# Side-chain requirements for a minibinder against a DUF4259 domain-containing protein

The binding site on this DUF4259 domain-containing protein is crowded with carboxylates and offers little nonpolar surface. Such groups are well solvated, so a binder must compensate them for the water it displaces. The binder examined here is a helical minibinder of 74 residues. All structures and outcomes below are computed, and none comes from measurement.

Target sequence: MGAWGVDTFDNDTACDWAASLEDYEDLSLVTSALQTAIDESEDYLNADVASAALAACEVIARLHGRFGARNSYTESVDEWVRAHPLVPDDSIVALALEAIDAVLGKHSELRQLWEEGDGNAAAWKQSVESLRRRVSG

Starting binder sequence: SRAFRRFRRLFGEKATPEAAEFLLRFVVFQQREGSSEEELAEAFARHVRKKYGDGATDAQLQEILRLFKEYAAQ

The site combines helical segments with loops that carry target Tyr44, Asn46 and Lys106 through Ser108. The starting binder meets it with Phe22, Arg25, Phe26, Phe29, Arg32 and Glu33 on helix 2, and Arg46 and Lys50 on helix 3. All mutations are in the binder. Each variant is made from, and compared with, the best design so far, called the parent.

(1) Phe29→Trp enlarges a helix 2 ring that lies against target Tyr44, His107, Ser108, Glu109 and Gln112, at a residue that also has a backbone hydrogen bond with Gln112. The modelled interaction gets weaker, and the parent is kept. The variant has no reliable bound position, possibly because the indole is too large for this space.

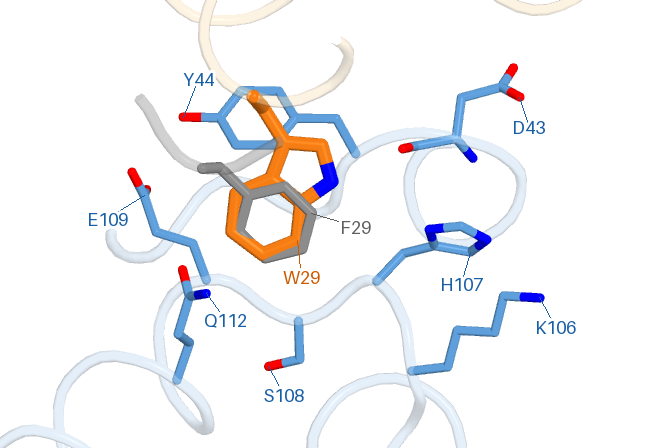
Phe29→Trp is shown with the old side chain in gray, the new one in orange and target residues, including Tyr44, His107 and Gln112, in blue. The close-ups each come from a single predicted structure, whose polar contacts are dashed; a bond that most other predictions lack is treated as absent in the text.

(2) Arg25→His/Phe29→Val/Glu33→Gln changes the same ring and two charged residues of helix 2. Arg25 forms salt bridges with target Asp48 and Glu109, while Glu33 pairs with target Arg111 and hydrogen-bonds to Gln112. Predicted affinity decreases sharply, and the variant is dropped. Its placement is uncertain, and the loss cannot be assigned to any one mutation.

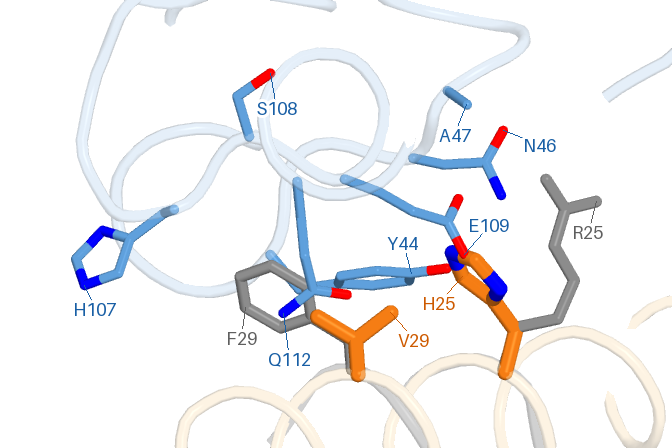
Phe29→Val and Arg25→His are overlaid on the parent's pose, near target Tyr44, Glu109 and Gln112.

(3) Arg25→Leu alone replaces the partner of target Asp48 and Glu109 with a hydrocarbon side chain. The mutation is predicted to destabilize the complex greatly and is not retained. No dependable binding geometry emerges. The two carboxylates probably need a positive charge beside them, which leucine cannot supply.

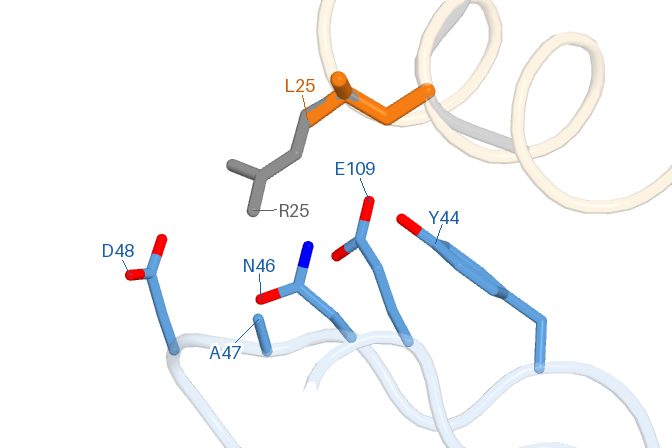
Arg25→Leu is overlaid on the parent's pose, with target Tyr44, Asp48 and Glu109.

(4) Phe22→Asp puts a small acid in place of a helix 2 ring that rests on target Tyr44 and Asn46. The modelled interface improves, and this variant becomes the parent. Asp22 only grazes Tyr44, but binder His47 now packs against that tyrosine, and binder Lys50 gains a hydrogen bond to the backbone of target Asp39. Removing the ring may let helix 3 settle more favorably.

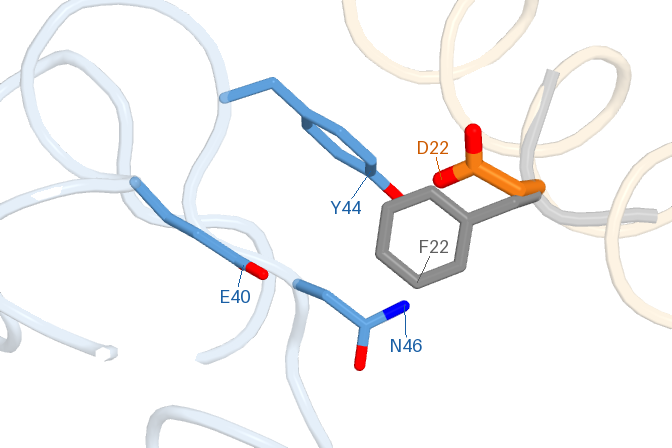
Phe22→Asp appears with target Glu40, Tyr44 and Asn46.

(5) Arg25→Met/Phe26→Val/Glu33→Leu places aliphatic side chains at three helix 2 positions. In the parent, Arg25 pairs with target Asp48 and Glu109, Phe26 contacts target Tyr44, and Glu33 engages target Arg111 and Gln112. The modelled interaction gets much weaker, so the parent stands. New contacts cannot be assigned with confidence. The removal of both charges is a plausible cause, although the three effects are not separated.

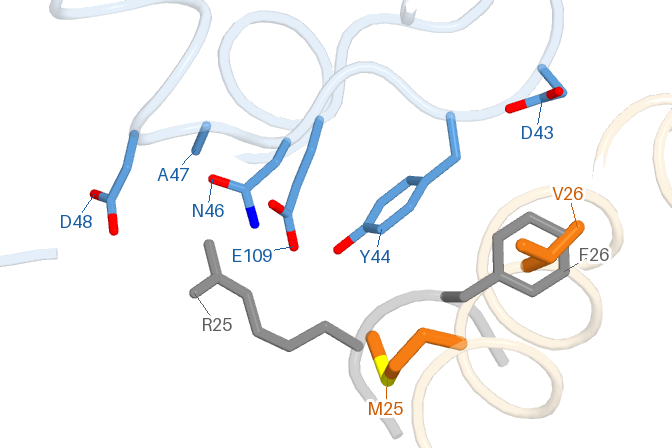
Arg25→Met and Phe26→Val are drawn with target Tyr44, Asp48 and Glu109.

(6) Arg46→Leu removes a helix 3 charge that, in this parent, makes only marginal contact with target Asp43. Predicted affinity decreases, and arginine stays. Leucine finds no persistent partner on the target. Even a loosely placed cation may contribute through its attraction to this acidic surface.

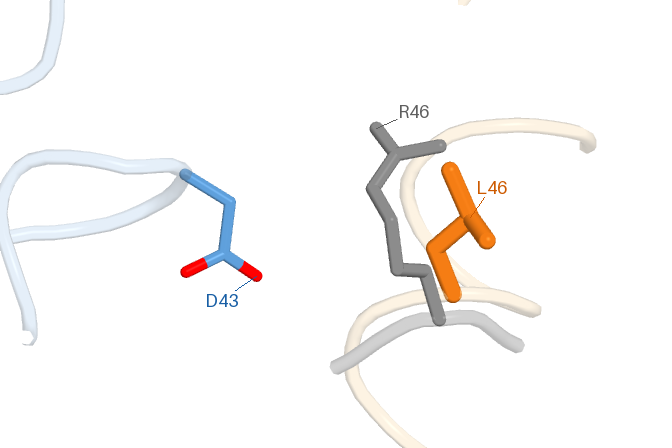
Arg46→Leu is shown with target Asp43.

(7) Phe29→Tyr/Arg32→Gln/His47→Phe alters both contact helices. Phe29 sits between target Tyr44 and the stretch from His107 to Gln112, Arg32 lies along target Gln112 and pairs with Glu116, and His47 contacts target Tyr44. The modelled interface deteriorates severely, and none of the mutations is kept. With no well-defined pose, the added hydroxyl, the lost charge and the change on helix 3 all remain possible causes.

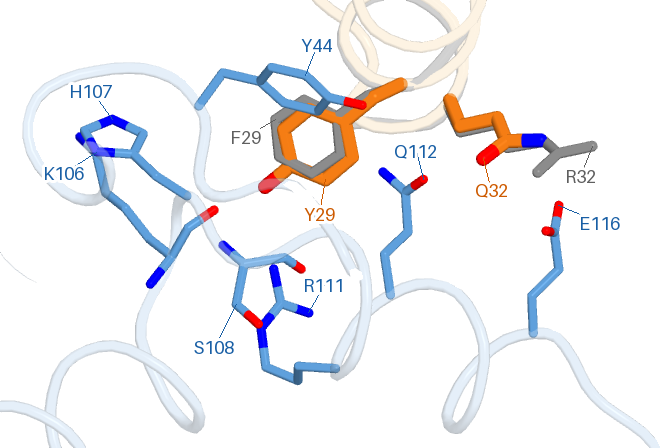
Phe29→Tyr and Arg32→Gln are superimposed on the parent's pose, beside target Tyr44, Gln112 and Glu116.

(8) His47→Gln exchanges the helix 3 imidazole that rests on target Tyr44 for a flexible amide. This is predicted to destabilize the complex, and the parent is unchanged. Gln47 hardly reaches Tyr44. Binder Arg46 gains a salt bridge with target Asp43, but Phe29 loses contact with target Ser108, and Lys50 loses its bonds to target Asp39 and Glu42. In this parent, the ring may help hold the surrounding contacts in register.

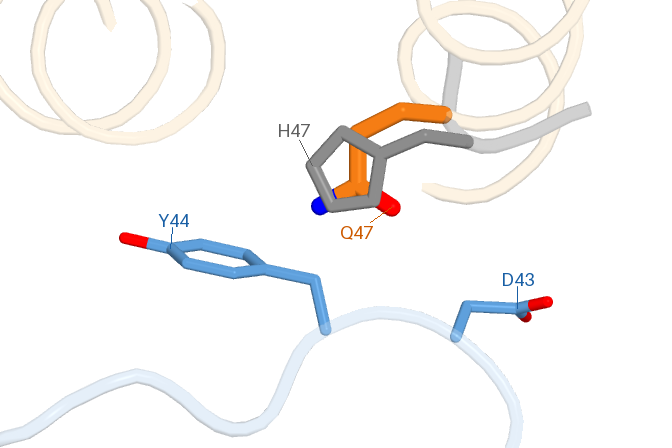
His47→Gln appears beside target Asp43 and Tyr44.

(9) Arg32→His shortens the helix 2 residue that lies against target Gln112 and Glu116 and forms a salt bridge with the latter. The modelled interaction gets weaker, and the variant is set aside. Histidine still touches both residues, but a hydrogen bond to Glu116 replaces the salt bridge. A mostly neutral imidazole is probably a poorer partner for this carboxylate.

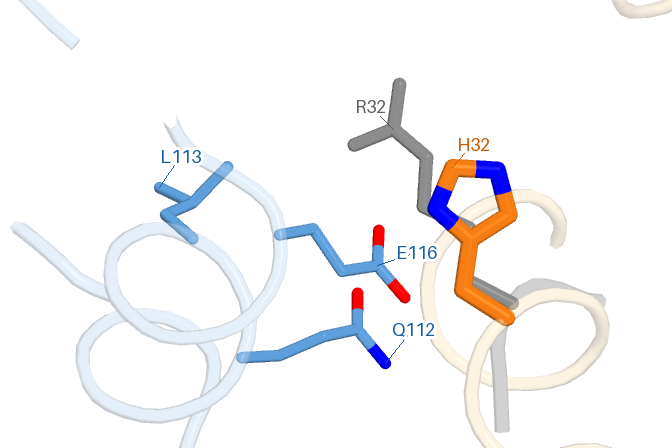
Arg32→His is drawn with target Gln112, Leu113 and Glu116.

(10) Gln30→Trp/Arg32→Lys/His47→Gln changes a helix 2 residue that just brushes target Asp43, along with the partner of target Glu116 and the helix 3 ring on target Tyr44. Predicted affinity increases, and all three mutations pass to the new parent. Trp30 packs against Asp43 and hydrogen-bonds to its backbone, Lys32 preserves the Glu116 salt bridge, and Gln47 lightly touches Asp43 and Tyr44. Binder Arg46 also pairs with Asp43. The indole, with its broad face and NH donor, is a plausible source of the gain, given that His47→Gln alone is unfavorable, but no variant isolates it.

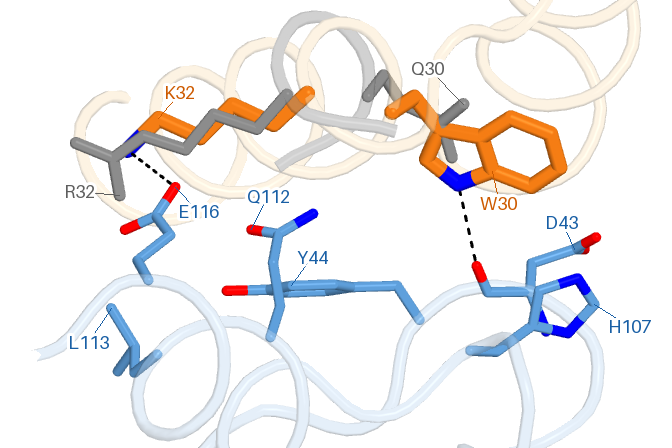
Arg32→Lys and Gln30→Trp are shown with target Asp43, Tyr44, Gln112 and Glu116.

(11) Phe26→Leu/Phe29→His/Trp30→Val replaces the aromatic cluster of helix 2. Phe26 covers target Asp43 and Tyr44, Phe29 spans target Tyr44 and the segment around Glu109, and Trp30 holds target Asp43. A large decrease in predicted affinity follows, leaving the parent in place. The variant cannot be positioned reliably. Shrinking three neighbors together may remove too much packing surface.

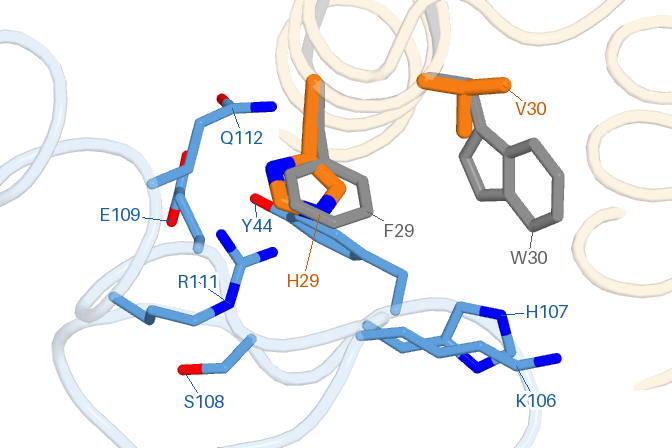
Phe29→His and Trp30→Val are overlaid on the parent's pose, near target Tyr44, His107 and Gln112.

(12) Lys32→Phe substitutes an aromatic ring for the cation that runs along target Gln112 and pairs with Glu116. The modelled interface deteriorates markedly, and lysine is retained. Phenylalanine packs against both residues but forms no salt bridge. Together with the histidine variant, this suggests that position 32 needs a positive charge as well as contact.

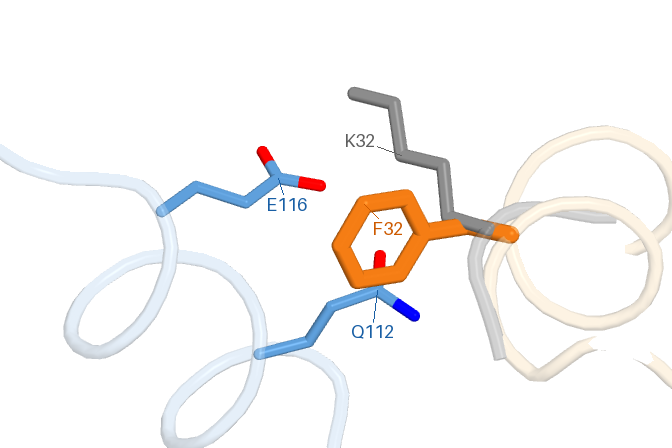
Lys32→Phe appears with target Gln112 and Glu116.

(13) Asp22→His/Lys32→His/Glu33→Asp alters three charged residues of helix 2. Asp22 skims target Tyr44, Lys32 pairs with target Glu116, and Glu33 bonds to target Arg111 and Gln112. The combination is predicted to destabilize the complex strongly and is discarded. His22 lies against Tyr44, but His32 has only glancing contact with Gln112 and Glu116, as does Asp33 with target Lys106 and Gln112. The lost salt bridges are the likely cause, and aspartate may be too short to reach Arg111.

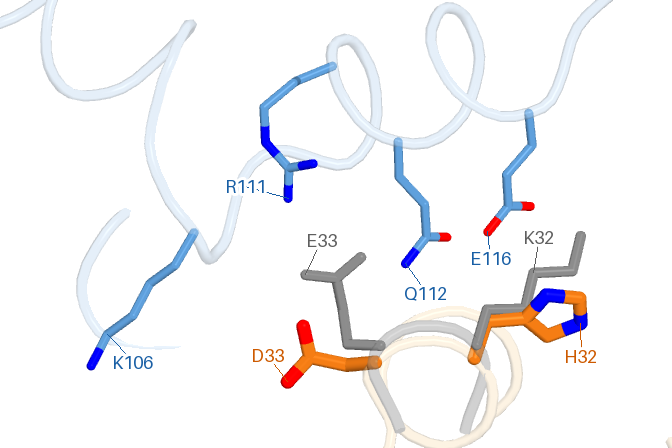
Glu33→Asp and Lys32→His are drawn with target Lys106, Arg111, Gln112 and Glu116.

(14) Ile64→Leu moves a methyl branch in a helix 4 residue that has no lasting contact with the target. Predicted affinity is essentially unchanged, and the parent keeps isoleucine. Leucine likewise stays out of the interface, which probably explains why this conservative exchange matters so little.

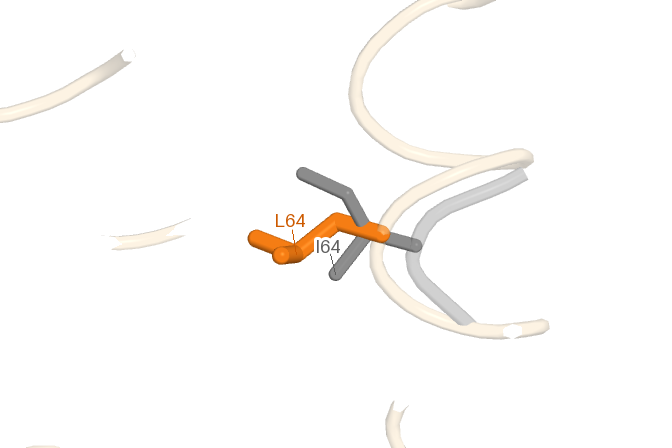
Ile64→Leu is shown with no target residue near enough to be drawn.

(15) Phe26→Ala reduces the helix 2 side chain lying on target Asp43 and Tyr44 to a methyl group. The modelled interaction gets stronger, making this variant the parent. Ala26 still contacts Tyr44, and binder Trp30 now packs against that tyrosine too. The smaller residue may leave room for the two rings to meet, so the benefit could depend on having tryptophan at position 30.

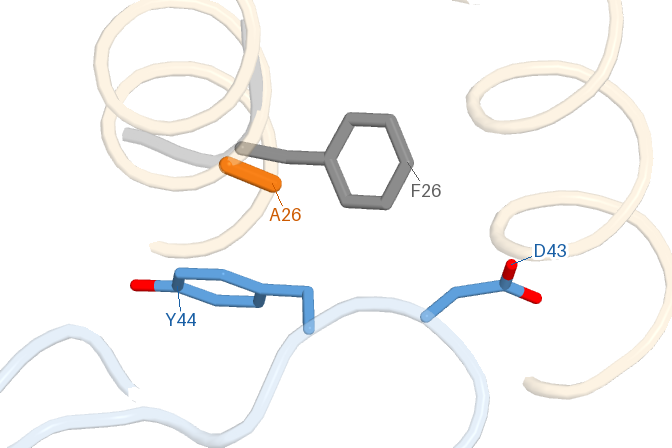
Phe26→Ala appears beside target Asp43 and Tyr44.

(16) Ala26→Gly/Glu33→Gln/Lys50→Arg removes the methyl on target Tyr44, neutralizes the partner of target Arg111 and Gln112, and changes the helix 3 donor to the backbone of target Asp39. Predicted affinity decreases steeply, and the parent remains. Gly26 scarcely meets Tyr44, Gln33 hydrogen-bonds to the backbone of target Lys106, and Arg50 lies against target Asp39 and Glu40. Arg50 also pairs with target Asp43, while binder Arg46 loses that salt bridge. New packing by binder Arg25 on Tyr44, and by Gln47 on Asp43 and Tyr44, does not compensate. The lost Arg111 pair and glycine's low helix propensity may both contribute.

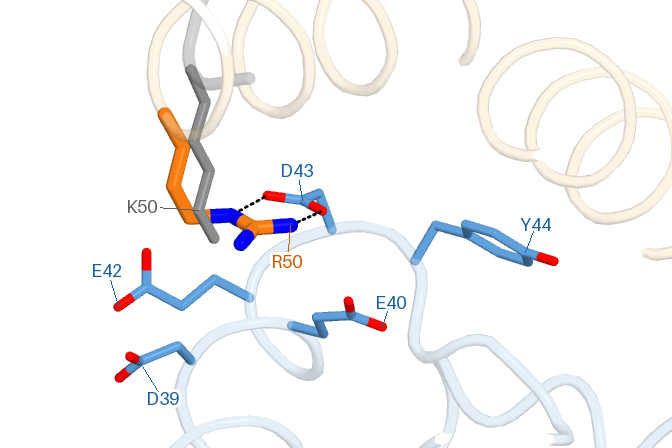
Lys50→Arg is drawn with target Asp39, Glu40, Glu42 and Asp43.

(17) Glu33→Leu alone makes the helix 2 partner of target Arg111 and Gln112 nonpolar. The modelled interaction gets far weaker, and glutamate is kept. No trustworthy bound arrangement is found. Leucine can form neither the salt bridge nor the side-chain hydrogen bond, and a need for a long acidic residue would also fit the variants containing Gln33 or Asp33.

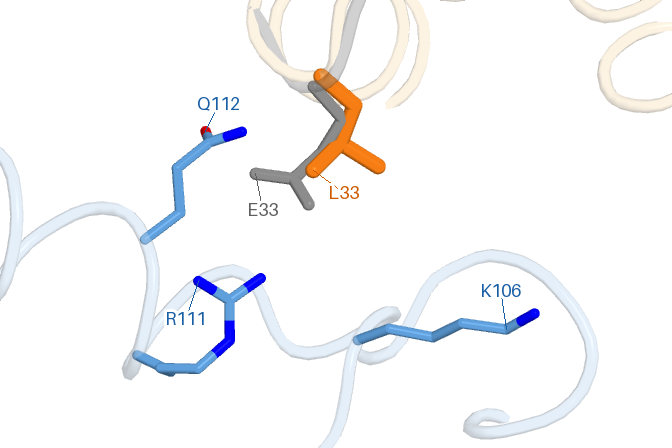
Glu33→Leu is superimposed on the parent's pose, with target Lys106, Arg111 and Gln112.

(18) Phe29→Asn puts a small amide in place of the ring that contacts target Tyr44, His107, Ser108, Glu109 and Gln112. The modelled interface deteriorates greatly, and the mutation is rejected. The binding mode is unresolved. Asparagine is probably too small and polar to fill this space, and the tryptophan variant suggests that extra bulk does not suit it either.

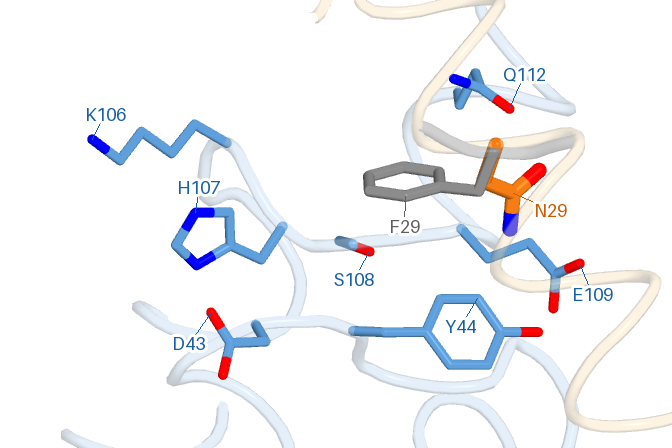
Phe29→Asn is overlaid on the parent's pose, among target Tyr44, His107, Glu109 and Gln112.

(19) Arg46→Ser shortens the helix 3 residue that forms a salt bridge with target Asp43. The change is predicted to destabilize the complex substantially, so the parent is retained. Serine hydrogen-bonds to Asp43, but a neutral hydroxyl appears unable to replace the charge, in keeping with the leucine result at this position.

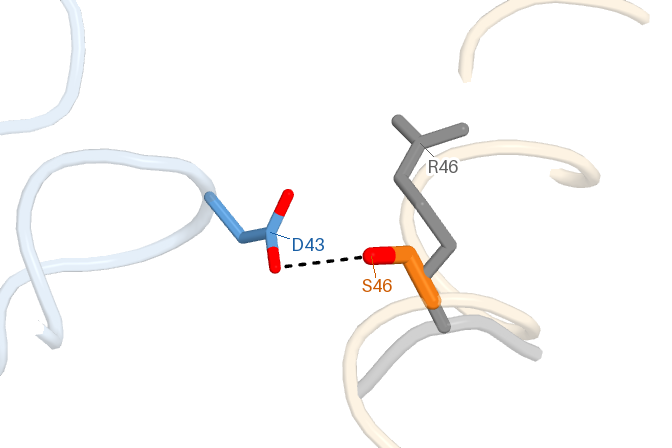
Arg46→Ser is shown with target Asp43.

The best design overall is variant 15, which carries Phe22→Asp/Phe26→Ala/Gln30→Trp/Arg32→Lys/His47→Gln. Its predicted affinity is far higher than that of the starting binder, and its interface is modelled with confidence.

Final binder sequence: SRAFRRFRRLFGEKATPEAAEDLLRAVVFWQKEGSSEEELAEAFARQVRKKYGDGATDAQLQEILRLFKEYAAQ

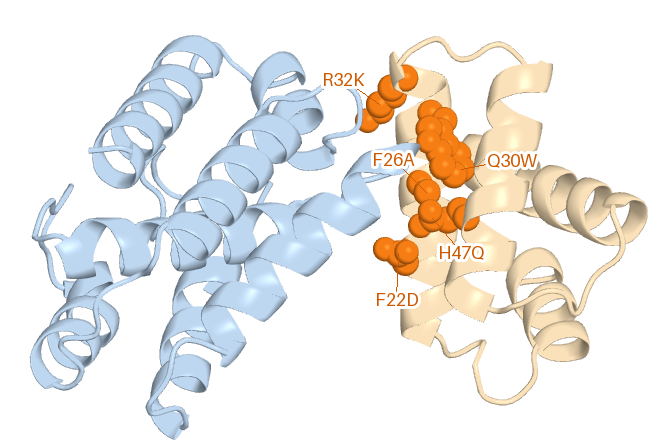
The whole final complex is shown with the target in pale blue, the binder in pale orange and the side chains that differ from the start as orange spheres.

Against this target, the predictions favor a compact aromatic center on binder helix 2, surrounded by matched charges. Phenylalanine is preferred at position 29, between target Tyr44 and the His107 to Gln112 segment. Tryptophan at 30 covers target Asp43 and Tyr44, and alongside it alanine serves better than phenylalanine at 26. At 22, aspartate is preferred to phenylalanine and hydrogen-bonds to target Asn46 in the final model.

Around this center, the models favor long, charged side chains: arginine at 25 for target Asp48 and Glu109, lysine or arginine at 32 for target Glu116, glutamate at 33 for target Arg111 and Gln112, and arginine at 46 for target Asp43. Binder Lys50 bonds to the backbone of target Asp39 and Lys51 pairs with target Glu40, although neither is tested alone. Binder Gln47 is carried along without evidence of a benefit of its own.

The changes to avoid, according to the predictions, are enlarging or shrinking the ring at binder position 29 and removing the charges at 25, 32, 33 or 46. Where a neutral replacement at these charged positions preserves packing or a hydrogen bond, it still falls short of the salt bridge in the models.